Interviewer: The target is a Verrucomicrobiota tRNA (guanine(46)-N(7))-methyltransferase: MRATASRPEFSGRIEASYLLEYLLPRESLRALHVYFPDPWPKRKHRKNRLVNARFTELARRVLTPGGVVYLRTDDEDYFAQMTAAFAANTDFCLAEMPAELSRIMTDFEKDFLAKGVNTRRAAYQRR

The starting minibinder is: QFYIFFEFSKESVKEFLENQEIVKRFEKASKLASLLPEFKKDKGKRGFLAGLIKASSSSSSSSEEDIEEVSKNLSEFLSYVANLQ

The two are predicted to dock like this:
């Protein structure tokens, strides 16, 4: 089955799910960081949320065994969805958030640290 | 203000330097990134991509430093492209 017309390459933007599904090779990442994806707070728009059950399958695809996906959000409903989706995927287990982030995030860390103390954080390790 | 970052394993970068898979993935990513107006404005990122393609096409009996440098540059490029969304 093919999903067409919903691919964002027609808009000239690159969607994260496209990178995970089509561009990144299987088992090429030791870590994947997903911070502050759009929470689509209205119930009718929540199908647009990036992090769902399908996303956990894409994350499993691109992570090496032992690789980790790190999540941050400031929306409590979305955080509950994220944790439920990864808890339901038996290829992942809960992992600790490291105190330090990798150095490739240095330029971006300033922006997400400014979002402050209300940040919900979780990490899941691929088996 | 969505941020997504990709950290490549050293093993995957090493394998890519020894085959054409990296070239295909970079060509796809570069083509998609060239459609983004903000990337066209950032001239420093163009030079970065050209350098990465050149390094990926050279002989790969490289040191650990070369592998780490390519992995860092690839991760930064894809993170930059994805964060333009």
């Amino acid at each position: 089955m093919r999903a067409t017309a919903s691919r964002p390459e027609f808009s000239g933007r690159i969607e994260a799910s496209y990178l995970l599904e089509y561009l990144l090779p299987r088992e090429s990442l030791r870590a994947l960081h997903v911070y502050f994806p759009d929470p689509w707070p209205k119930r009718k728009h929540r199908k647009n949320r990036l992090v769902n059950a399908r996303f956990t399958e894409l994350a499993r695809r691109v992570l090496t065994p032992g690789g980790v996906v790190y999540l941050r959000t400031d929306d409590e409903d979305y955080f509950a969805q994220m944790t439920a989706a990864f808890a339901a995927n038996t290829d992942f287990c809960l992992a600790e958030m490291p105190a330090e982030l990798s150095r490739i995030m240095t330029d971006f860390e300033k922006d997400f640290l400014a979002k402050g103390v209300n940040t919900r954080r979780a990490a899941y390790q691929r088996r | 203000q969505f941020y997504i970052f990709f950290e490549f394993s050293k093993e995957s970068v090493k394998e890519f330097l020894e085959n054409q898979e990296i070239v295909k993935r970079f060509e796809k990513a570069s083509k998609l990134a060239s459609l983004l107006p903000e990337f066209k404005k950032d001239k420093g990122k163009r030079g970065f991509l050209a350098g990465l393609i050149k390094a990926s096409s050279s002989s790969s009996s490289s040191s650990e430093e070369d592998i780490e440098e390519v992995s860092k540059n690839l991760s930064e490029f894809l993170s930059y492209v994805a964060n333009l969304q």

Where do they meet?

Designer: The binder's first strand pairs with the target's strand at Arg30 to Tyr35, beside a hydrophobic target patch including Leu19, Leu23, Leu24 and Pro25. All structures and binding effects here are computed, not measured.

Interviewer: What does Phe2Glu/Glu7Asn do to the binder?

Designer: Phe2 touches target Ala16, Val34, Phe36, Pro37 and Leu50, while Glu7 forms a salt bridge with target Arg30. Predicted affinity holds level, so the start remains the current lead. Glu2 keeps only Pro37; Asn7 loses the bridge but preserves backbone pairing, which may matter more.

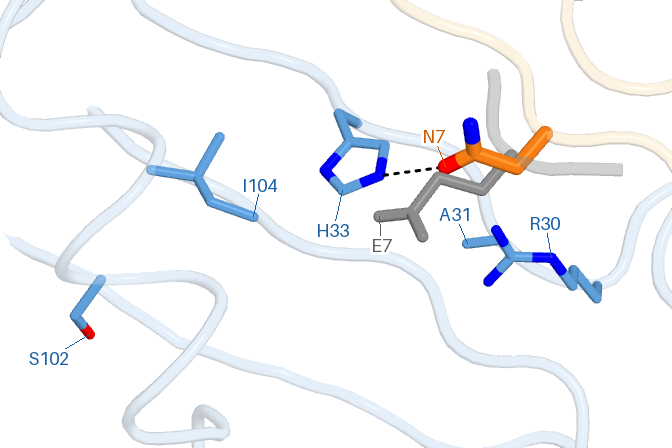
Glu7Asn near target Arg30 and His33, with the old side chain gray, the new orange and target residues blue. These views use one predicted model apiece and draw its polar contacts as dashes; the description keeps to bonds found in a majority of the models.

Interviewer: And Ser12Leu/Lys72Gly?

Designer: Ser12 hydrogen-bonds to target Ser28, and Lys72 grazes target Arg103. The modelled interface is no better or worse, so neither replacement stays. Leu12 trades the bond for contact with target Pro25, which binder Phe16 loses, possibly an even exchange.

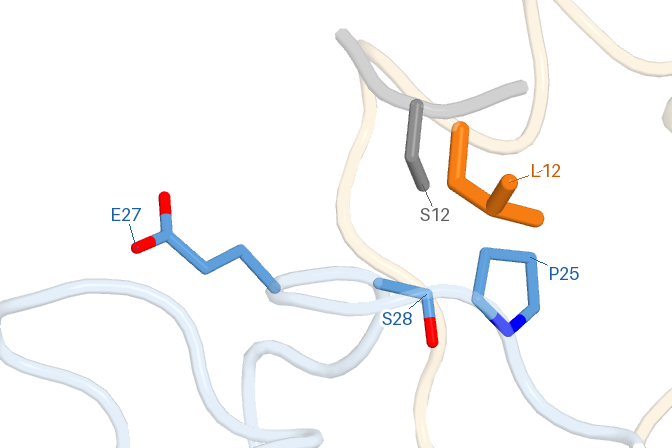
Ser12Leu beside target Pro25 and Ser28.

Interviewer: What about Phe2Asn alone?

Designer: This removes the ring lying against target Val34, Phe36 and their neighbors. Predicted affinity rises, making this the current lead. Asn2 only brushes the target, but binder Tyr3, Val81 and Asn83 gain contacts, so the benefit may be indirect.

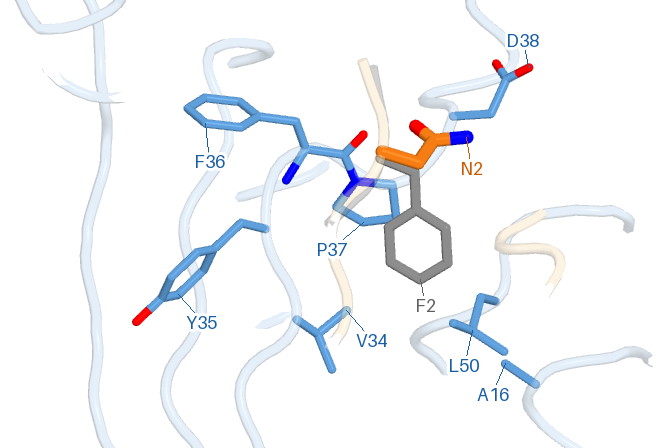
Phe2Asn near target Val34, Phe36 and Pro37.

Interviewer: How does Gln85Phe fare?

Designer: In the current lead, Gln85 hydrogen-bonds to target Glu15, Asp38 and Leu50. The replacement is expected to hurt. Phe85 lies against target Arg13 to Glu15, apparently a poor substitute for those bonds.

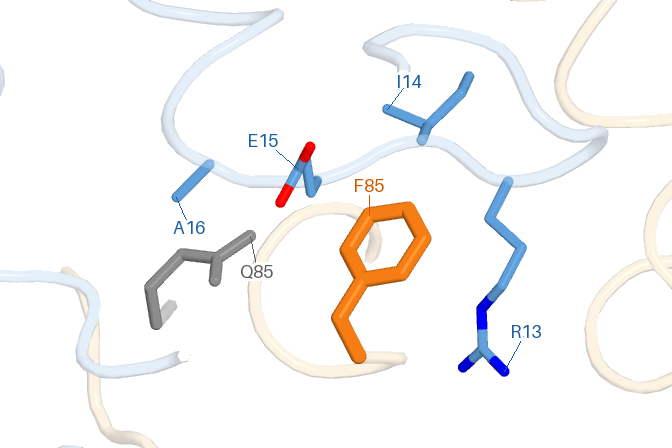
Gln85Phe near target Arg13 to Ala16, with the old binder overlaid on the new pose.

Interviewer: And Phe5Lys/Leu78Tyr?

Designer: Phe5 contacts target His33, Tyr35, Met105, Phe108 and Phe112; Leu78 scarcely reaches target Leu19 and Leu24. The modelled interface improves greatly, and both replacements join Asn2 in the current lead. The binder shifts, and Lys5 keeps only His33. Tyr78 rests against target Leu19, Leu23 and Leu24 and hydrogen-bonds to Leu23's backbone. A ring with a polar tip plausibly suits that patch, though this variant cannot apportion the credit.

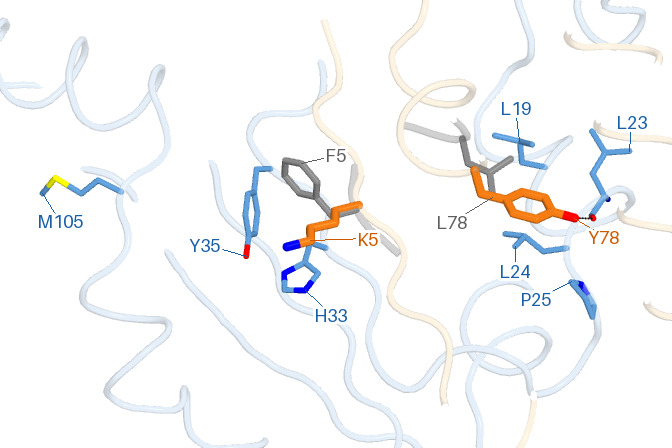
Phe5Lys/Leu78Tyr with target Leu19, Leu23, Leu24 and His33.

Interviewer: What comes of Ser30Gly/Val81Leu?

Designer: Ser30 has no lasting target contact, while Val81 touches target Ile14 and Leu19. Predicted affinity falls. Leu81 keeps the same partners, so contacts don't explain it; glycine may weaken the binder's helix.

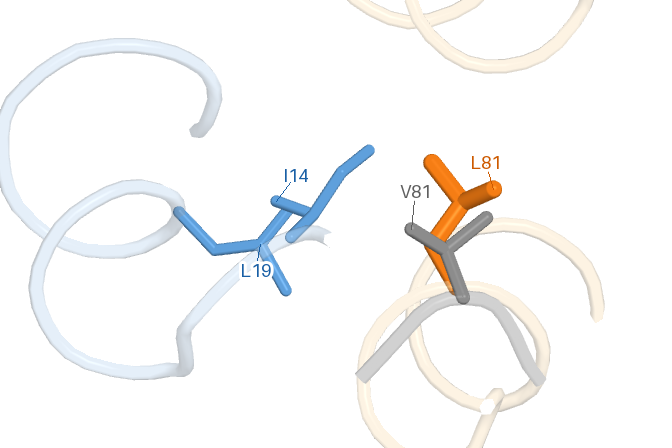
Val81Leu beside target Ile14 and Leu19.

Interviewer: What about Asn2Val?

Designer: Asn2 now touches target Pro37 and hydrogen-bonds to Asp38's backbone. Predicted affinity hardly moves, and Asn2 stays. Val2 contacts target Phe36 and Pro37, perhaps offsetting the lost bond.

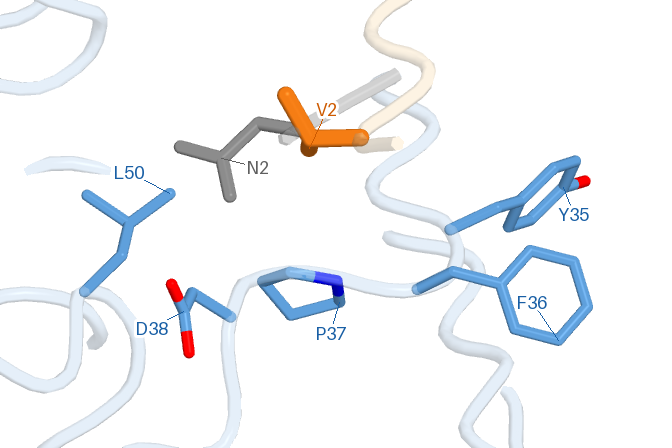
Asn2Val near target Phe36, Pro37 and Asp38.

Interviewer: And Phe16Ile?

Designer: Phe16 leans on target Pro25 and Ser28. The replacement is predicted to destabilize the complex. Ile16 makes no consistent contact, probably because it lacks the ring's reach.

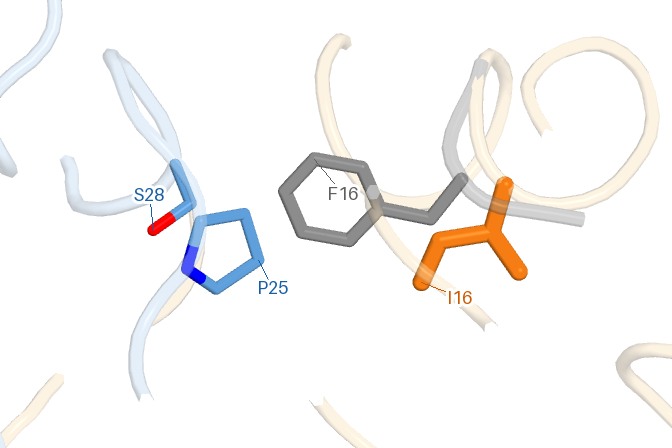
Phe16Ile beside target Pro25 and Ser28.

Interviewer: Suppose it comes paired, as Phe16Ile/Ala29Ile?

Designer: Ala29 touches target Leu23, and Phe16 starts as before. Against the current lead, the modelled interface deteriorates. Ile29 adds target Leu19 and Ile16 retains Pro25, but binder Ser12 and Arg25 lose hydrogen bonds, which may outweigh the added packing.

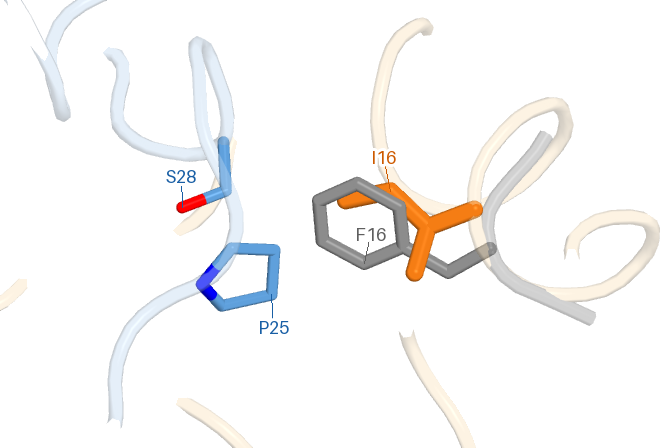
Phe16Ile in the paired variant, with target Pro25 and Ser28.

Interviewer: What does Phe8Tyr/Ser9Phe do?

Designer: Phe8 sits among target Leu24, Pro25, Ser28 and Leu29; Ser9 pairs with Ser28's backbone. Predicted affinity falls sharply. Phe9 gains target Leu29, Arg30 and Thr64, but Tyr8 loses Leu24 and Pro25. Its hydroxyl may suit that nonpolar spot poorly, though either replacement could be responsible.

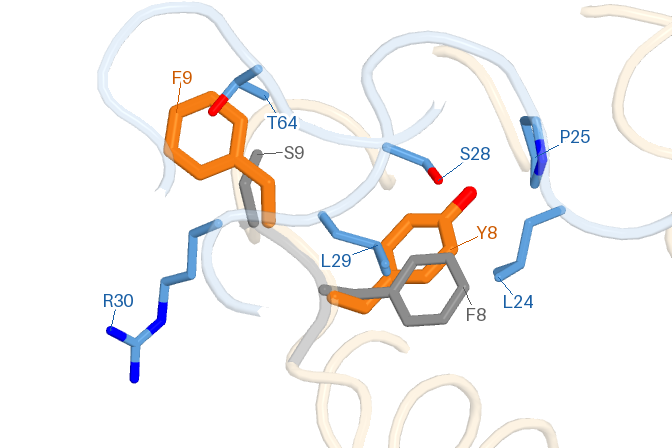
Phe8Tyr/Ser9Phe among target Leu24, Pro25, Leu29 and Thr64.

Interviewer: And Phe6Asn?

Designer: Phe6 nestles among target Leu19, Leu24, Leu29 and Leu32. This is expected to hurt badly. Asn6 reaches only Leu29, suggesting that a small polar amide cannot cover the leucine cluster.

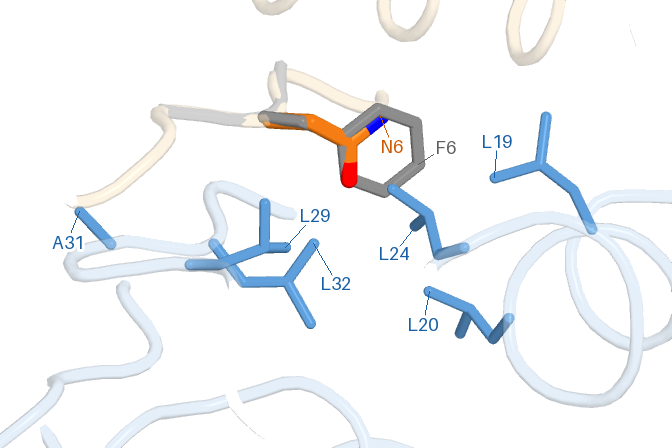
Phe6Asn among target Leu19, Leu24, Leu29 and Leu32.

Interviewer: How about Ile4Gln?

Designer: Ile4 just skims target Ala16, Leu32, His33 and Leu50. The modelled interface deteriorates. Gln4's contacts are similarly faint and explain little; isoleucine's preference for strands may matter.

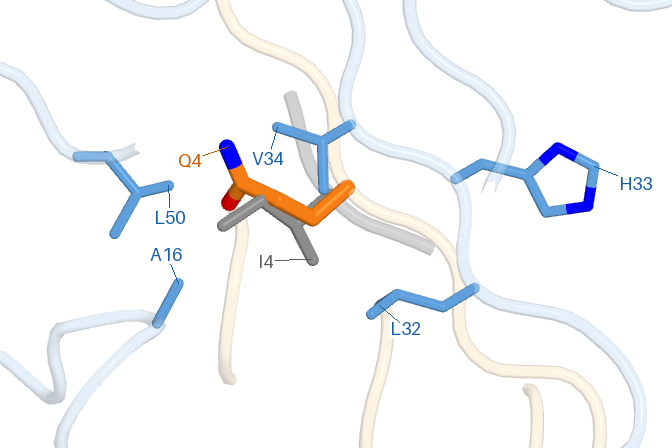
Ile4Gln near target Ala16, Leu32 and His33.

Interviewer: And Asn2Glu/Ile4Glu?

Designer: Asn2 has its bond to target Asp38, and Ile4 those light contacts. The pair is predicted to destabilize the complex. Glu2 loses the bond, while Glu4 meets target Ala16. Charge may be unwelcome in these largely nonpolar surroundings.

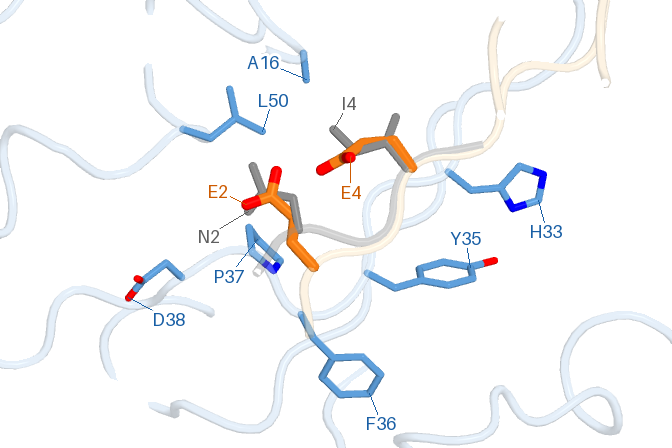
Asn2Glu/Ile4Glu near target Ala16, Pro37 and Asp38.

Interviewer: What happens with Lys28Met?

Designer: Lys28 lies against target Leu23. Predicted affinity is essentially unchanged, so lysine stays. Met28 makes the same contact, suggesting that the chain's nonpolar stretch is what counts.

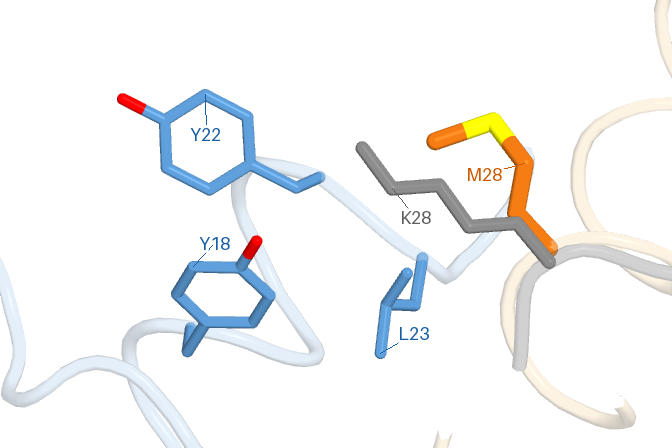
Lys28Met near target Tyr22 and Leu23.

Interviewer: And Tyr78Val?

Designer: Tyr78 covers target Leu19, Leu23 and Leu24 and bonds to Leu23's backbone. The modelled interface deteriorates severely. Val78 merely grazes Leu24, the pose shifts, and binder Arg25 loses its bonds to target Glu21 and Tyr22. This supports tyrosine as an anchor, without showing what Lys5 contributes.

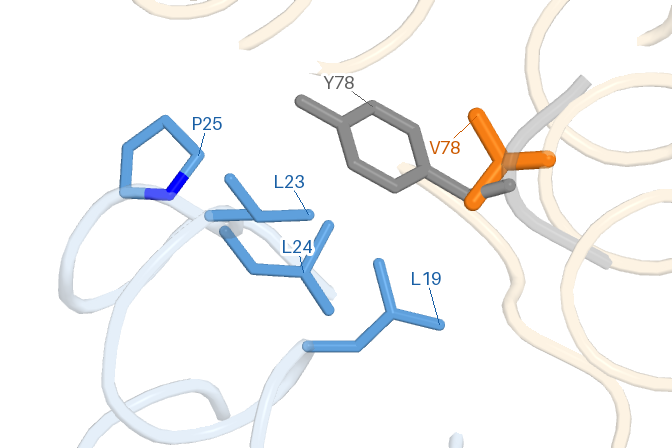
Tyr78Val beside target Leu19, Leu23 and Leu24.

Interviewer: What about Ile22Val/Leu36Asp?

Designer: Ile22 touches target Pro25, and Leu36 lies along target Gly12, Arg13 and Ile14. Predicted affinity falls steeply. Val22 keeps its contact, whereas Asp36 hardly reaches Arg13. Lost hydrophobic packing on that loop seems the likelier cause, although neither replacement is isolated.

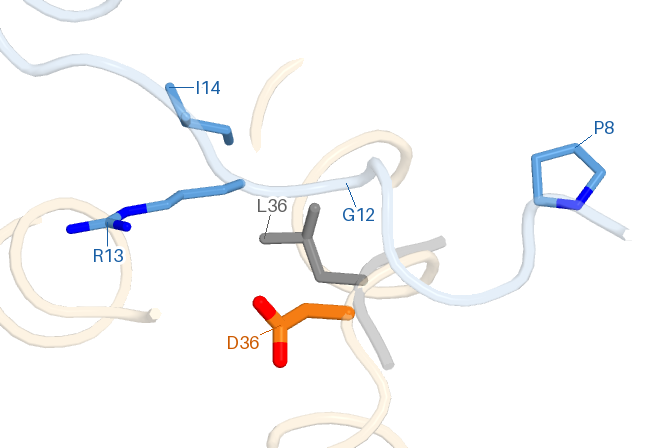
Leu36Asp beside target Gly12, Arg13 and Ile14.

Interviewer: And Phe8Thr/Ser9Gln?

Designer: Phe8 again starts against target Leu24, Pro25, Ser28 and Leu29, with Ser9 paired to Ser28. The variant is predicted to destabilize the complex greatly. The binder adopts a different pose, with Thr8 bonding to Ser28's backbone and Gln9 touching target Arg30. Losing both the ring and the original backbone pairing may unseat the strand's end.

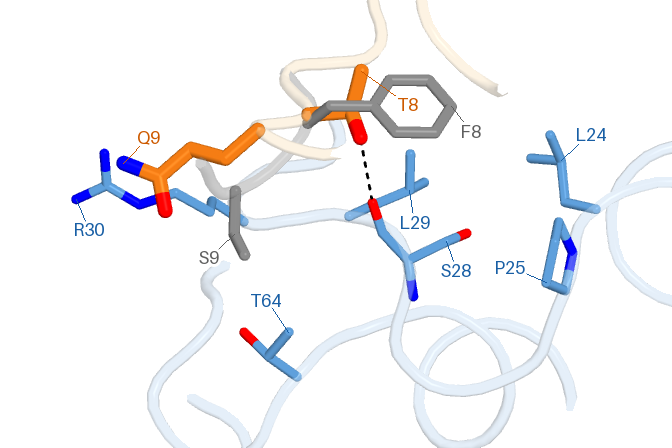
Phe8Thr/Ser9Gln near target Leu24, Ser28 and Arg30.

Interviewer: Which design comes out best?

Designer: The one carrying Phe2Asn/Phe5Lys/Leu78Tyr, whose predicted affinity is far above the start's: QNYIKFEFSKESVKEFLENQEIVKRFEKASKLASLLPEFKKDKGKRGFLAGLIKASSSSSSSSEEDIEEVSKNLSEFYSYVANLQ

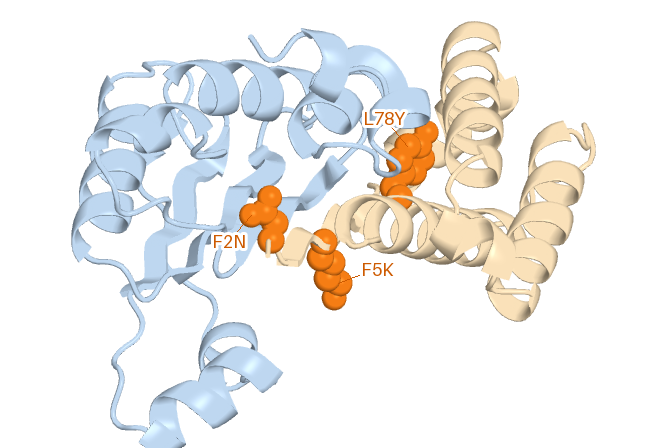
The final complex, with the target pale blue, the binder pale orange and the Phe2Asn/Phe5Lys/Leu78Tyr side chains as orange spheres.

Interviewer: So what does this target want from a binder?

Designer: The predictions favor a strand paired along target Ser28 to Tyr35, with aromatic side chains covering the neighboring leucines. On the binder, that means phenylalanine at 6 and probably 8, and tyrosine at 78, offering both packing and a hydrogen bond. They also favor Phe16 against target Pro25, isoleucine at 4, and probably a hydrophobic residue at 36 for the target's Gly12 to Ile14 loop.

Binder position 2 accepts asparagine or valine, 28 accepts lysine or methionine, and 5 need not be aromatic when Tyr78 is present. The predictions argue against shrinking the aromatic anchors, putting polar side chains at 4 or 6, or replacing the terminal Gln85 with phenylalanine.